Interface substitutions in an antibody Fv against an Emticicia viral A-type inclusion protein

The target was a protein from Emticicia annotated as a viral A-type inclusion protein, or possibly one domain of it. Its site was a helical surface on which nonpolar side chains lay among acidic ones.

Target sequence: MKALLYILLAVITFSCANKYAEEAAKLKTETFKLHDEIMPVSMELETYRNKVMKKAETMDSTAKNQALEISKQLDQAYTDMEAWMPKLGDAADMKDGQEKVTALTELKAEGNKLKQKTIDARKKAEDFLK

Starting Fv: VH: QVQLQESGPGLVKPSETLSLTCTVSGFTSDGLMIHWVRQAPGKGLEWLGVITSIGLTKYNTPFTSRLTISVDTSKNQFSLKLSSVTAADTAVYYCARSLFGVIDHWGQGTLVTVSS VL: EIVLTQSPDFQSVTPKEKVTITCRASQSVGKRLHWYQQKPDQSPKLLIKHATKLESGIPSRFSGSGSGTDFTLTINSLEAEDAATYYCQQRPNARSTFGQGTKLEIK

Computed backbone of the complex, before any changes:
Amino acid sequence: MKALLYILLAVITFSCANKYAEEAAKLKTETFKLHDEIMPVSMELETYRNKVMKKAETMDSTAKNQALEISKQLDQAYTDMEAWMPKLGDAADMKDGQEKVTALTELKAEGNKLKQKTIDARKKAEDFLK
Amino acid sequence: QVQLQESGPGLVKPSETLSLTCTVSGFTSDGLMIHWVRQAPGKGLEWLGVITSIGLTKYNTPFTSRLTISVDTSKNQFSLKLSSVTAADTAVYYCARSLFGVIDHWGQGTLVTVSS
Amino acid sequence: EIVLTQSPDFQSVTPKEKVTITCRASQSVGKRLHWYQQKPDQSPKLLIKHATKLESGIPSRFSGSGSGTDFTLTINSLEAEDAATYYCQQRPNARSTFGQGTKLEIK
């Protein structure tokens, strides 16, 4: 009776650990791919900010205020990327288990929001520069 | 195991183009960025630029007019070209891999001497 | 551009001593500062990432502290093999900057 219970508990524990390892590997792949999608845009944000601010130098106060708001959004997207990357590296180094899956799930969600924020900031800059 | 190896001519004449190749092995493309860093004899480390696996680059400001970094993804090779060299470009040239903002692997470096 | 200024440029040290090297950034870099060791005729080697995190395989006598603009690398009990040049590095996004280096020599 006790030996069979221990075998059943061991099988359940192994199956759960294997499931967490597989899910963490999937989340890691998806989140690293997300990083590779965001990074090219993030590398351009400083250039866009400089162009927006340069164009606005000779424009009216309404356009200057718009340029300042766009610049703040570009700076925030840049800052958020720089905060996200270390957290992603740390989560990828965790031992397999439920905590790693939870961390990567949260970072994937954060990364998706960061991607949208980064693309939106670039789009606003591009529209301003037209 | 990630390995990086620099290769190219050790001697380059003034006014010509310095050309180096970095061969990278033992890696996945995920989050990969390749940096070029140089070190003049007796001097510190000087960052030159970086390239992503899809060919996007960022250059150190003094080098923007002379520096080209490129990638051949079919060969996992990254190239450095520095035009119009002078004796001031004599240095050990390193390629290095970064992952998520941290340079964690360096090549052995290759000395390039600019001399007539 | 963010400038990293290390102090001192050079220090002669005795084994078993505690050694402290500083790095000051011209603008805040948060915790995005890394430390490298370069022994003579060798490539640089990552010691500490993200200001405080010891890289795998690095002896525990090495530690890092700081955030923002002021950072410190500490060697708690110096060994002879620690004679090297030490560099701090920051990398906001993709662009990188190194400090000028701190050379440690054994007395």

Binder residues carry HC (heavy chain) or LC (light chain), and unprefixed residues belong to the target. Numbering is sequential along each chain. All structures and changes in binding were computed, not measured.

1. The first trial introduced LC R91->Q and LC A94->F into CDR-L3 of the starting design. The arginine had grazed M39, E82 and M85, and the alanine had rested on M43. The pair was predicted to outperform the starting design and became the current lead. LC F94 lay against M39, S42, M43 and Y78, LC Q91 remained peripheral, and HC K58 gained a salt bridge to E46. Broader nonpolar coverage by the ring was a plausible cause, although neither substitution was tested alone.

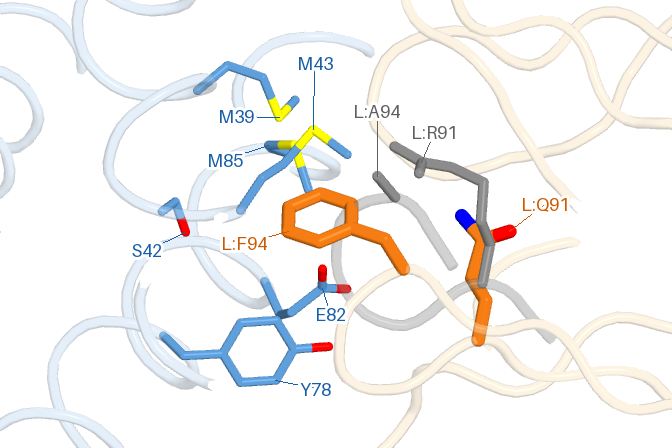
LC A94->F and LC R91->Q beside M39, S42, M43, Y78, E82 and M85, with old side chains gray, new ones orange and target residues blue. Throughout, dashed lines are the polar contacts of just the one model drawn; only those that persist from model to model count as bonds in the text.

2. HC K58->N was combined with LC R32->W. The lysine had packed against M43, hydrogen-bonded to its backbone and paired with E46, while the arginine had lain against E82. The substitutions were expected to weaken binding greatly and were dropped. The variant could not be placed reliably, so its contacts were unknown. Removing two positive charges facing an acidic surface may have been responsible.

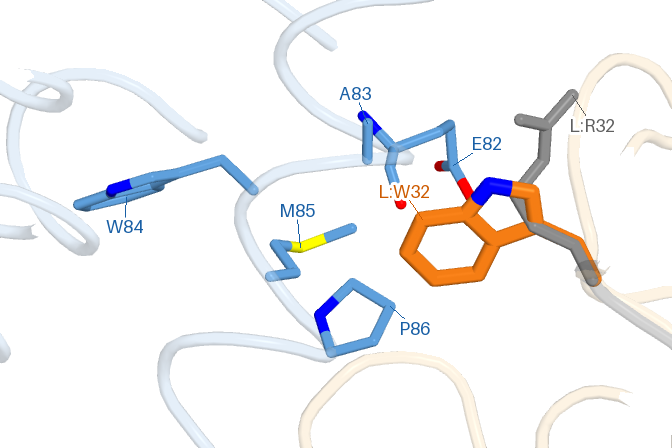
LC R32->W, overlaid on the earlier pose, near E82, M85 and P86.

3. HC F100->Y added a hydroxyl to the CDR-H3 ring seated among F32, H35, M85 and L88. According to the prediction, this made the binder worse at holding the target, and the current lead stood. The tyrosine lost M85, while CDR-L3 exchanged contacts with Y78 for backbone hydrogen bonds to E82. The largely nonpolar pocket probably accommodated the hydroxyl poorly.

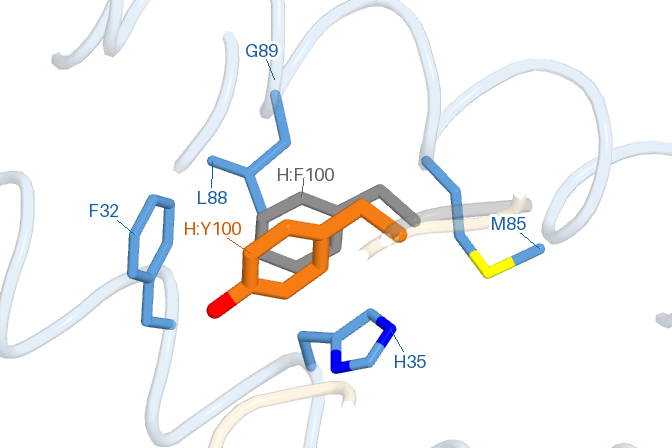
HC F100->Y among F32, H35, M85, L88 and G89.

4. LC P92->T replaced a CDR-L3 proline that had only brushed Y78. This substitution strengthened modelled binding and was carried forward. The threonine itself made little contact, but neighbouring LC N93 gained a hydrogen bond to E46 and a backbone hydrogen bond to E82. Releasing proline's backbone constraint may have let the loop settle more favorably.

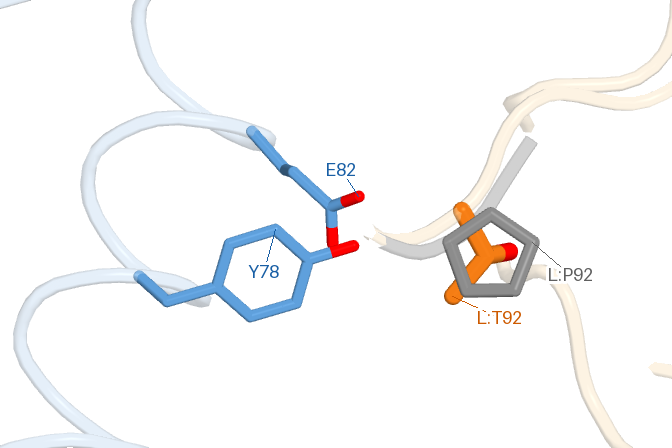
LC P92->T beside Y78 and E82.

5. HC T52->I altered a CDR-H2 residue resting on M43. The variant was predicted to outperform the current lead and replaced it. Isoleucine reached P40 as well as M43, HC L56 gained contact with E44, and HC D30 no longer sat close to the like-charged D36. A larger, wholly nonpolar side chain probably suited the proline and methionine surface better.

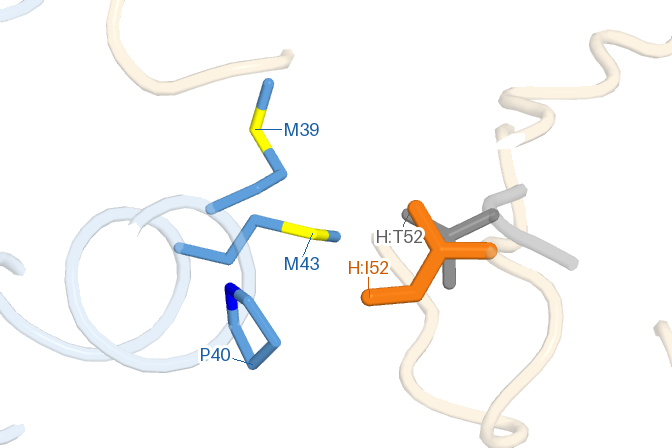
HC T52->I beside M39, P40 and M43.

6. HC K58->D and HC F100->Q changed the lysine engaging M43 and E46 and the ring contacting F32, H35, M85, L88 and G89. Together they were expected to weaken binding severely, and neither was kept. No dependable model of the complex emerged. An acid near E46 and a polar amide in the pocket could each have been unfavorable.

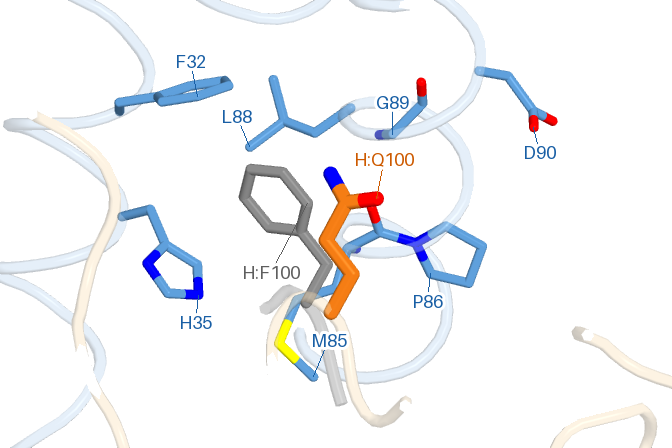
HC F100->Q, overlaid on the earlier pose, near F32, H35, M85, L88 and G89.

7. HC F100->R replaced the same ring, while LC K53->E reversed a CDR-L2 charge paired with D90 and D93. By the prediction, the binder became far worse at holding the target, and the pair was discarded. The arginine lay outside the pocket, against P86 and bridged to D90. LC E53 made no stable contact, and LC K49 lost its salt bridge to D93. The new ion pair apparently could not offset an emptied pocket and an acid facing acids.

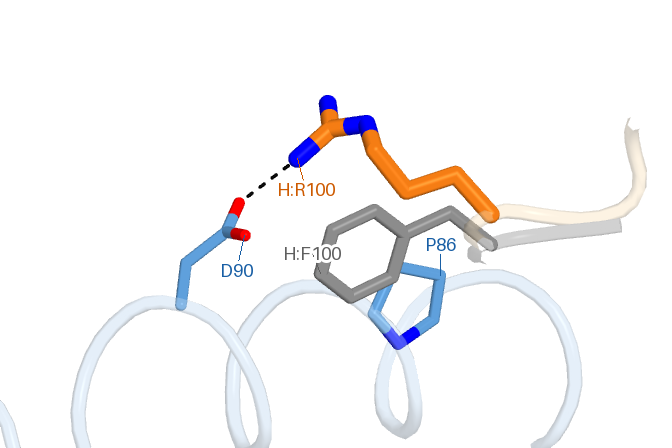
HC F100->R near P86 and D90, with the old binder overlaid on the new pose.

8. HC K58->E and HC F100->M again altered the partner of M43 and E46 and the occupant of the F32 pocket. These substitutions sharply weakened computed binding and were not retained. Methionine preserved the ring's contacts. The glutamate still touched M43 but lacked the hydrogen bond and salt bridge, and LC R95 also lost its bridge to E46. This pointed to the charge reversal as the likelier cause, without isolating it.

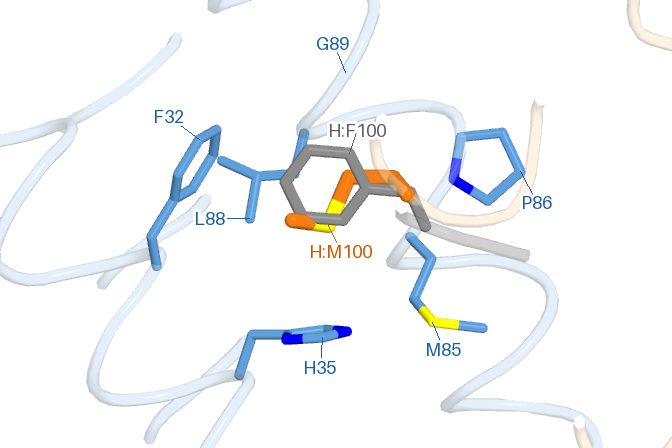
HC F100->M among F32, H35, M85, P86, L88 and G89.

9. LC T92->F was paired with LC F94->I. The threonine had grazed Y78, and the phenylalanine had covered M39, S42, M43 and Y78. The variant was predicted to underperform the current lead and was set aside. LC F92 stayed marginal, LC I94 lost S42 while gaining a backbone hydrogen bond to Y78, and HC M33 and HC L56 lost contact with M39 and E44, respectively. Isoleucine may have covered the patch less fully, although either substitution could have contributed.

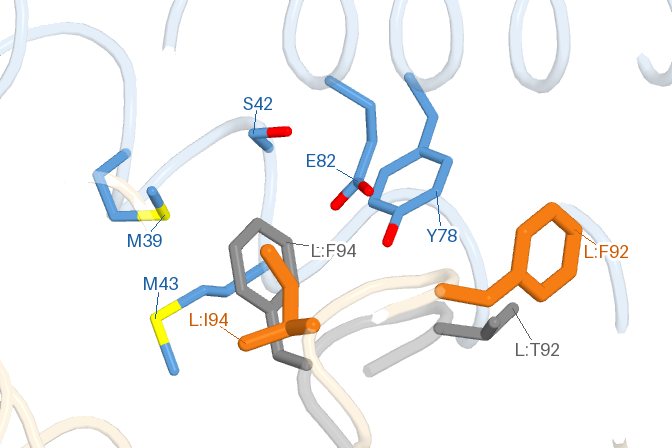
LC F94->I and LC T92->F beside M39, S42, M43, Y78 and E82.

10. HC S29->T and HC D30->L changed CDR-H1 residues that had scarcely reached D36. They were expected to leave binding about as it was, and the current lead remained. The leucine met F32 and K33, while the threonine stayed peripheral. The contacts did not explain why the added packing brought no clear gain.

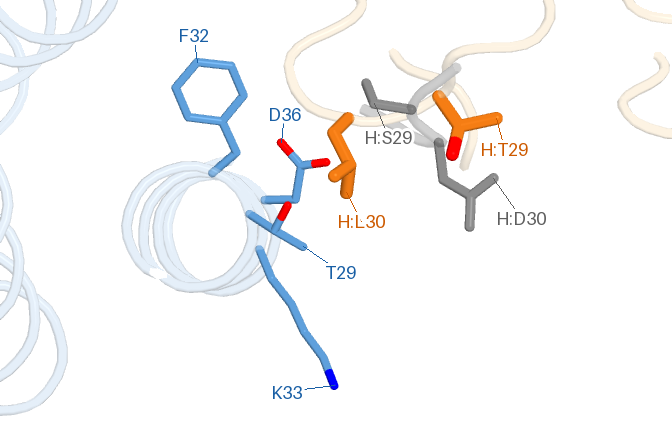
HC D30->L and HC S29->T near target T29, F32, K33 and D36, with the old binder overlaid on the new pose.

11. HC G31->L replaced a glycine whose backbone hydrogen bond engaged D36, and HC I54->D replaced an isoleucine resting on P40. According to the prediction, the pair made the binder better at holding the target, and both entered the current lead. Leucine kept the hydrogen bond and packed against D36 and M39, as HC M33 lost M39. The aspartate still touched P40. Filling the space beside the glycine plausibly helped, but the two effects were not separated.

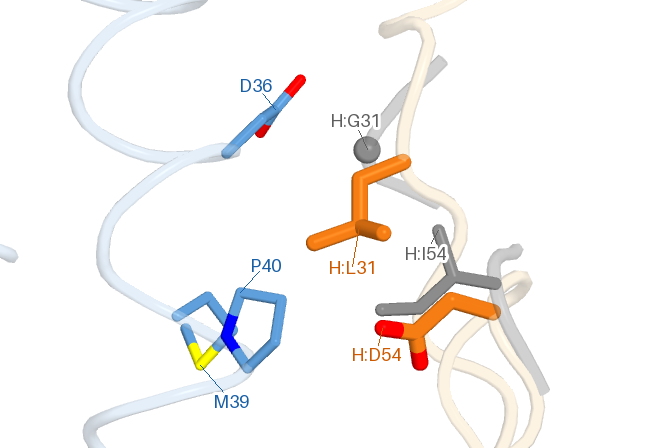
HC G31->L and HC I54->D beside D36, M39 and P40.

12. HC G101->I and LC T92->S altered residues in light contact with the target, the former at M85 and the latter at Y78 and E82. They left modelled binding essentially unchanged and were not adopted. Isoleucine packed against M85, and serine remained as marginal as threonine. This was consistent with LC position 92 benefiting from the absence of proline more than from a particular side chain.

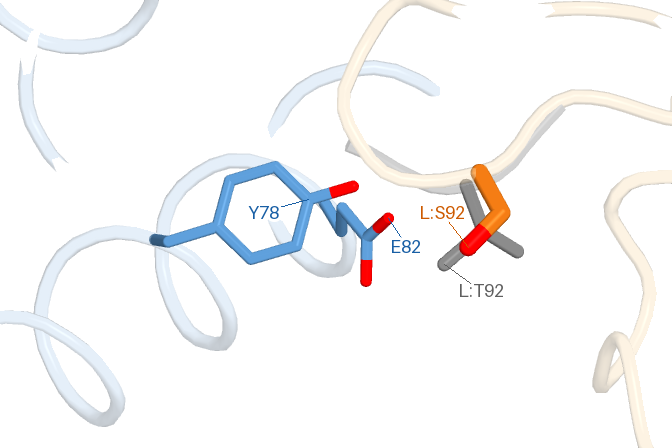
LC T92->S beside Y78 and E82.

13. HC L31->H changed the leucine against D36 and M39, and LC K49->R changed a framework lysine paired with D93. The variant was predicted roughly to match the current lead, which was retained. Histidine kept the packing without the backbone hydrogen bond, arginine made no persistent contact, and HC I52 gained M39. The lost polar contacts were perhaps minor, or offset by the new packing.

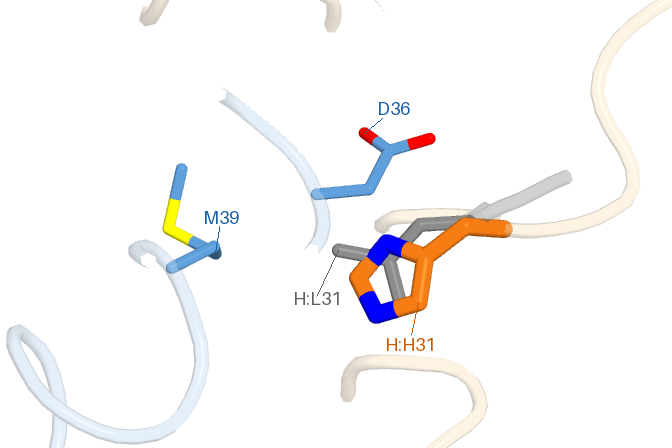
HC L31->H beside D36 and M39.

14. HC F100->I put a branched aliphatic side chain in place of the ring contacting F32, H35, M85, L88 and G89. It was expected to leave binding much the same and was not carried forward. Isoleucine kept all these contacts except G89, while D90 lost its bridge to LC K53 and gained a hydrogen bond with LC H50. The pocket therefore seemed to need nonpolar bulk more than aromaticity.

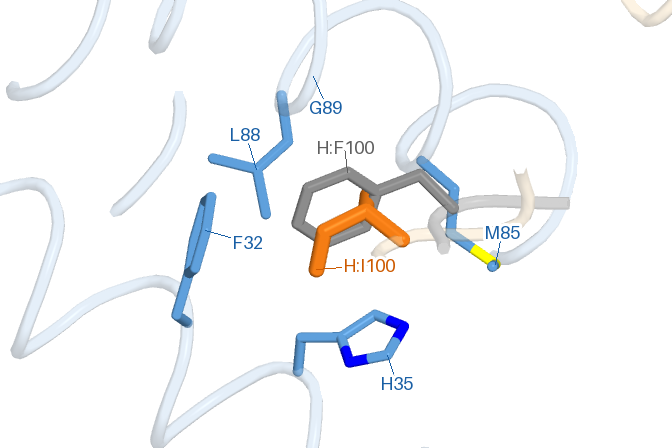
HC F100->I among F32, H35, M85, L88 and G89.

15. LC K53->R replaced the lysine paired with D90, and LC T92->Y the threonine skirting Y78 and E82. By the prediction, the binder was no clearly better or worse at holding the target, so the current lead stood. Arginine bridged both D90 and D93, and tyrosine lay against Y78. Conserving the positive charge may have sufficed, with the extra contacts adding little.

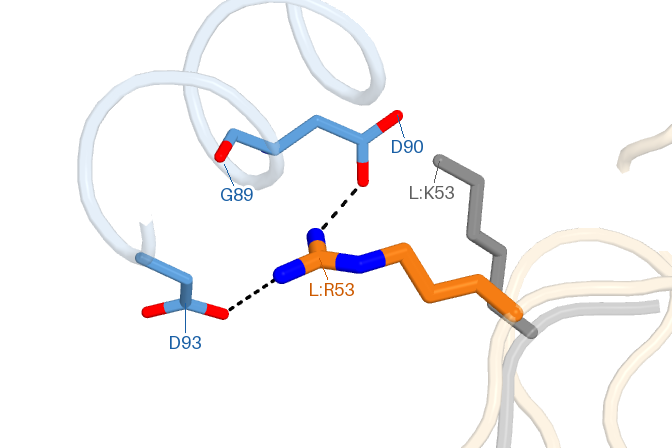
LC K53->R beside G89, D90 and D93.

The best design overall came from trial 11 and was predicted to bind far better than the start. It carried HC G31->L, HC T52->I, HC I54->D, LC R91->Q, LC P92->T and LC A94->F.

Final Fv: VH: QVQLQESGPGLVKPSETLSLTCTVSGFTSDLLMIHWVRQAPGKGLEWLGVIISDGLTKYNTPFTSRLTISVDTSKNQFSLKLSSVTAADTAVYYCARSLFGVIDHWGQGTLVTVSS VL: EIVLTQSPDFQSVTPKEKVTITCRASQSVGKRLHWYQQKPDQSPKLLIKHATKLESGIPSRFSGSGSGTDFTLTINSLEAEDAATYYCQQQTNFRSTFGQGTKLEIK

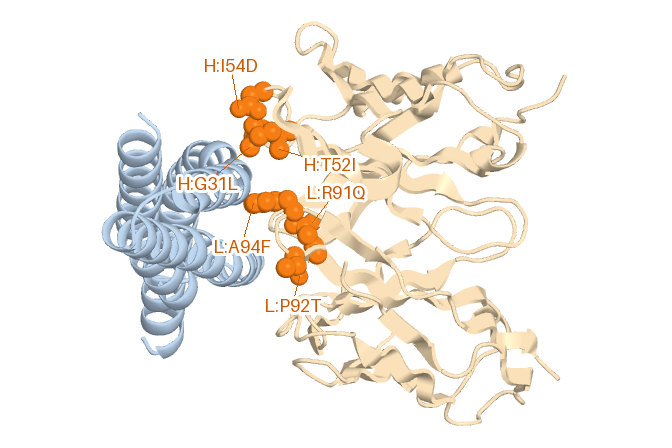
The final complex, with the target pale blue, the binder pale orange and side chains differing from the start as orange spheres.

Taken together, the predictions favored nonpolar packing supported by positive charge. HC position 100 was best served by phenylalanine or isoleucine in the pocket formed by F32, H35, M85 and L88. The surface around M39, P40 and M43 favored HC I52 and, on the evidence of paired substitutions, LC F94 and a bulky residue at HC position 31. LC position 92 preferred threonine to proline and appeared to tolerate serine or tyrosine. Among the acidic residues, E46 paired with HC K58 and LC R95, E82 with LC R32, D90 with LC K53, and D93 with LC K49. The predictions disfavored polar or charged groups at HC position 100 and the loss of positive charge facing these acids. Every large predicted decline involved removing or reversing the charge of HC K58 or LC K53, although always alongside another substitution.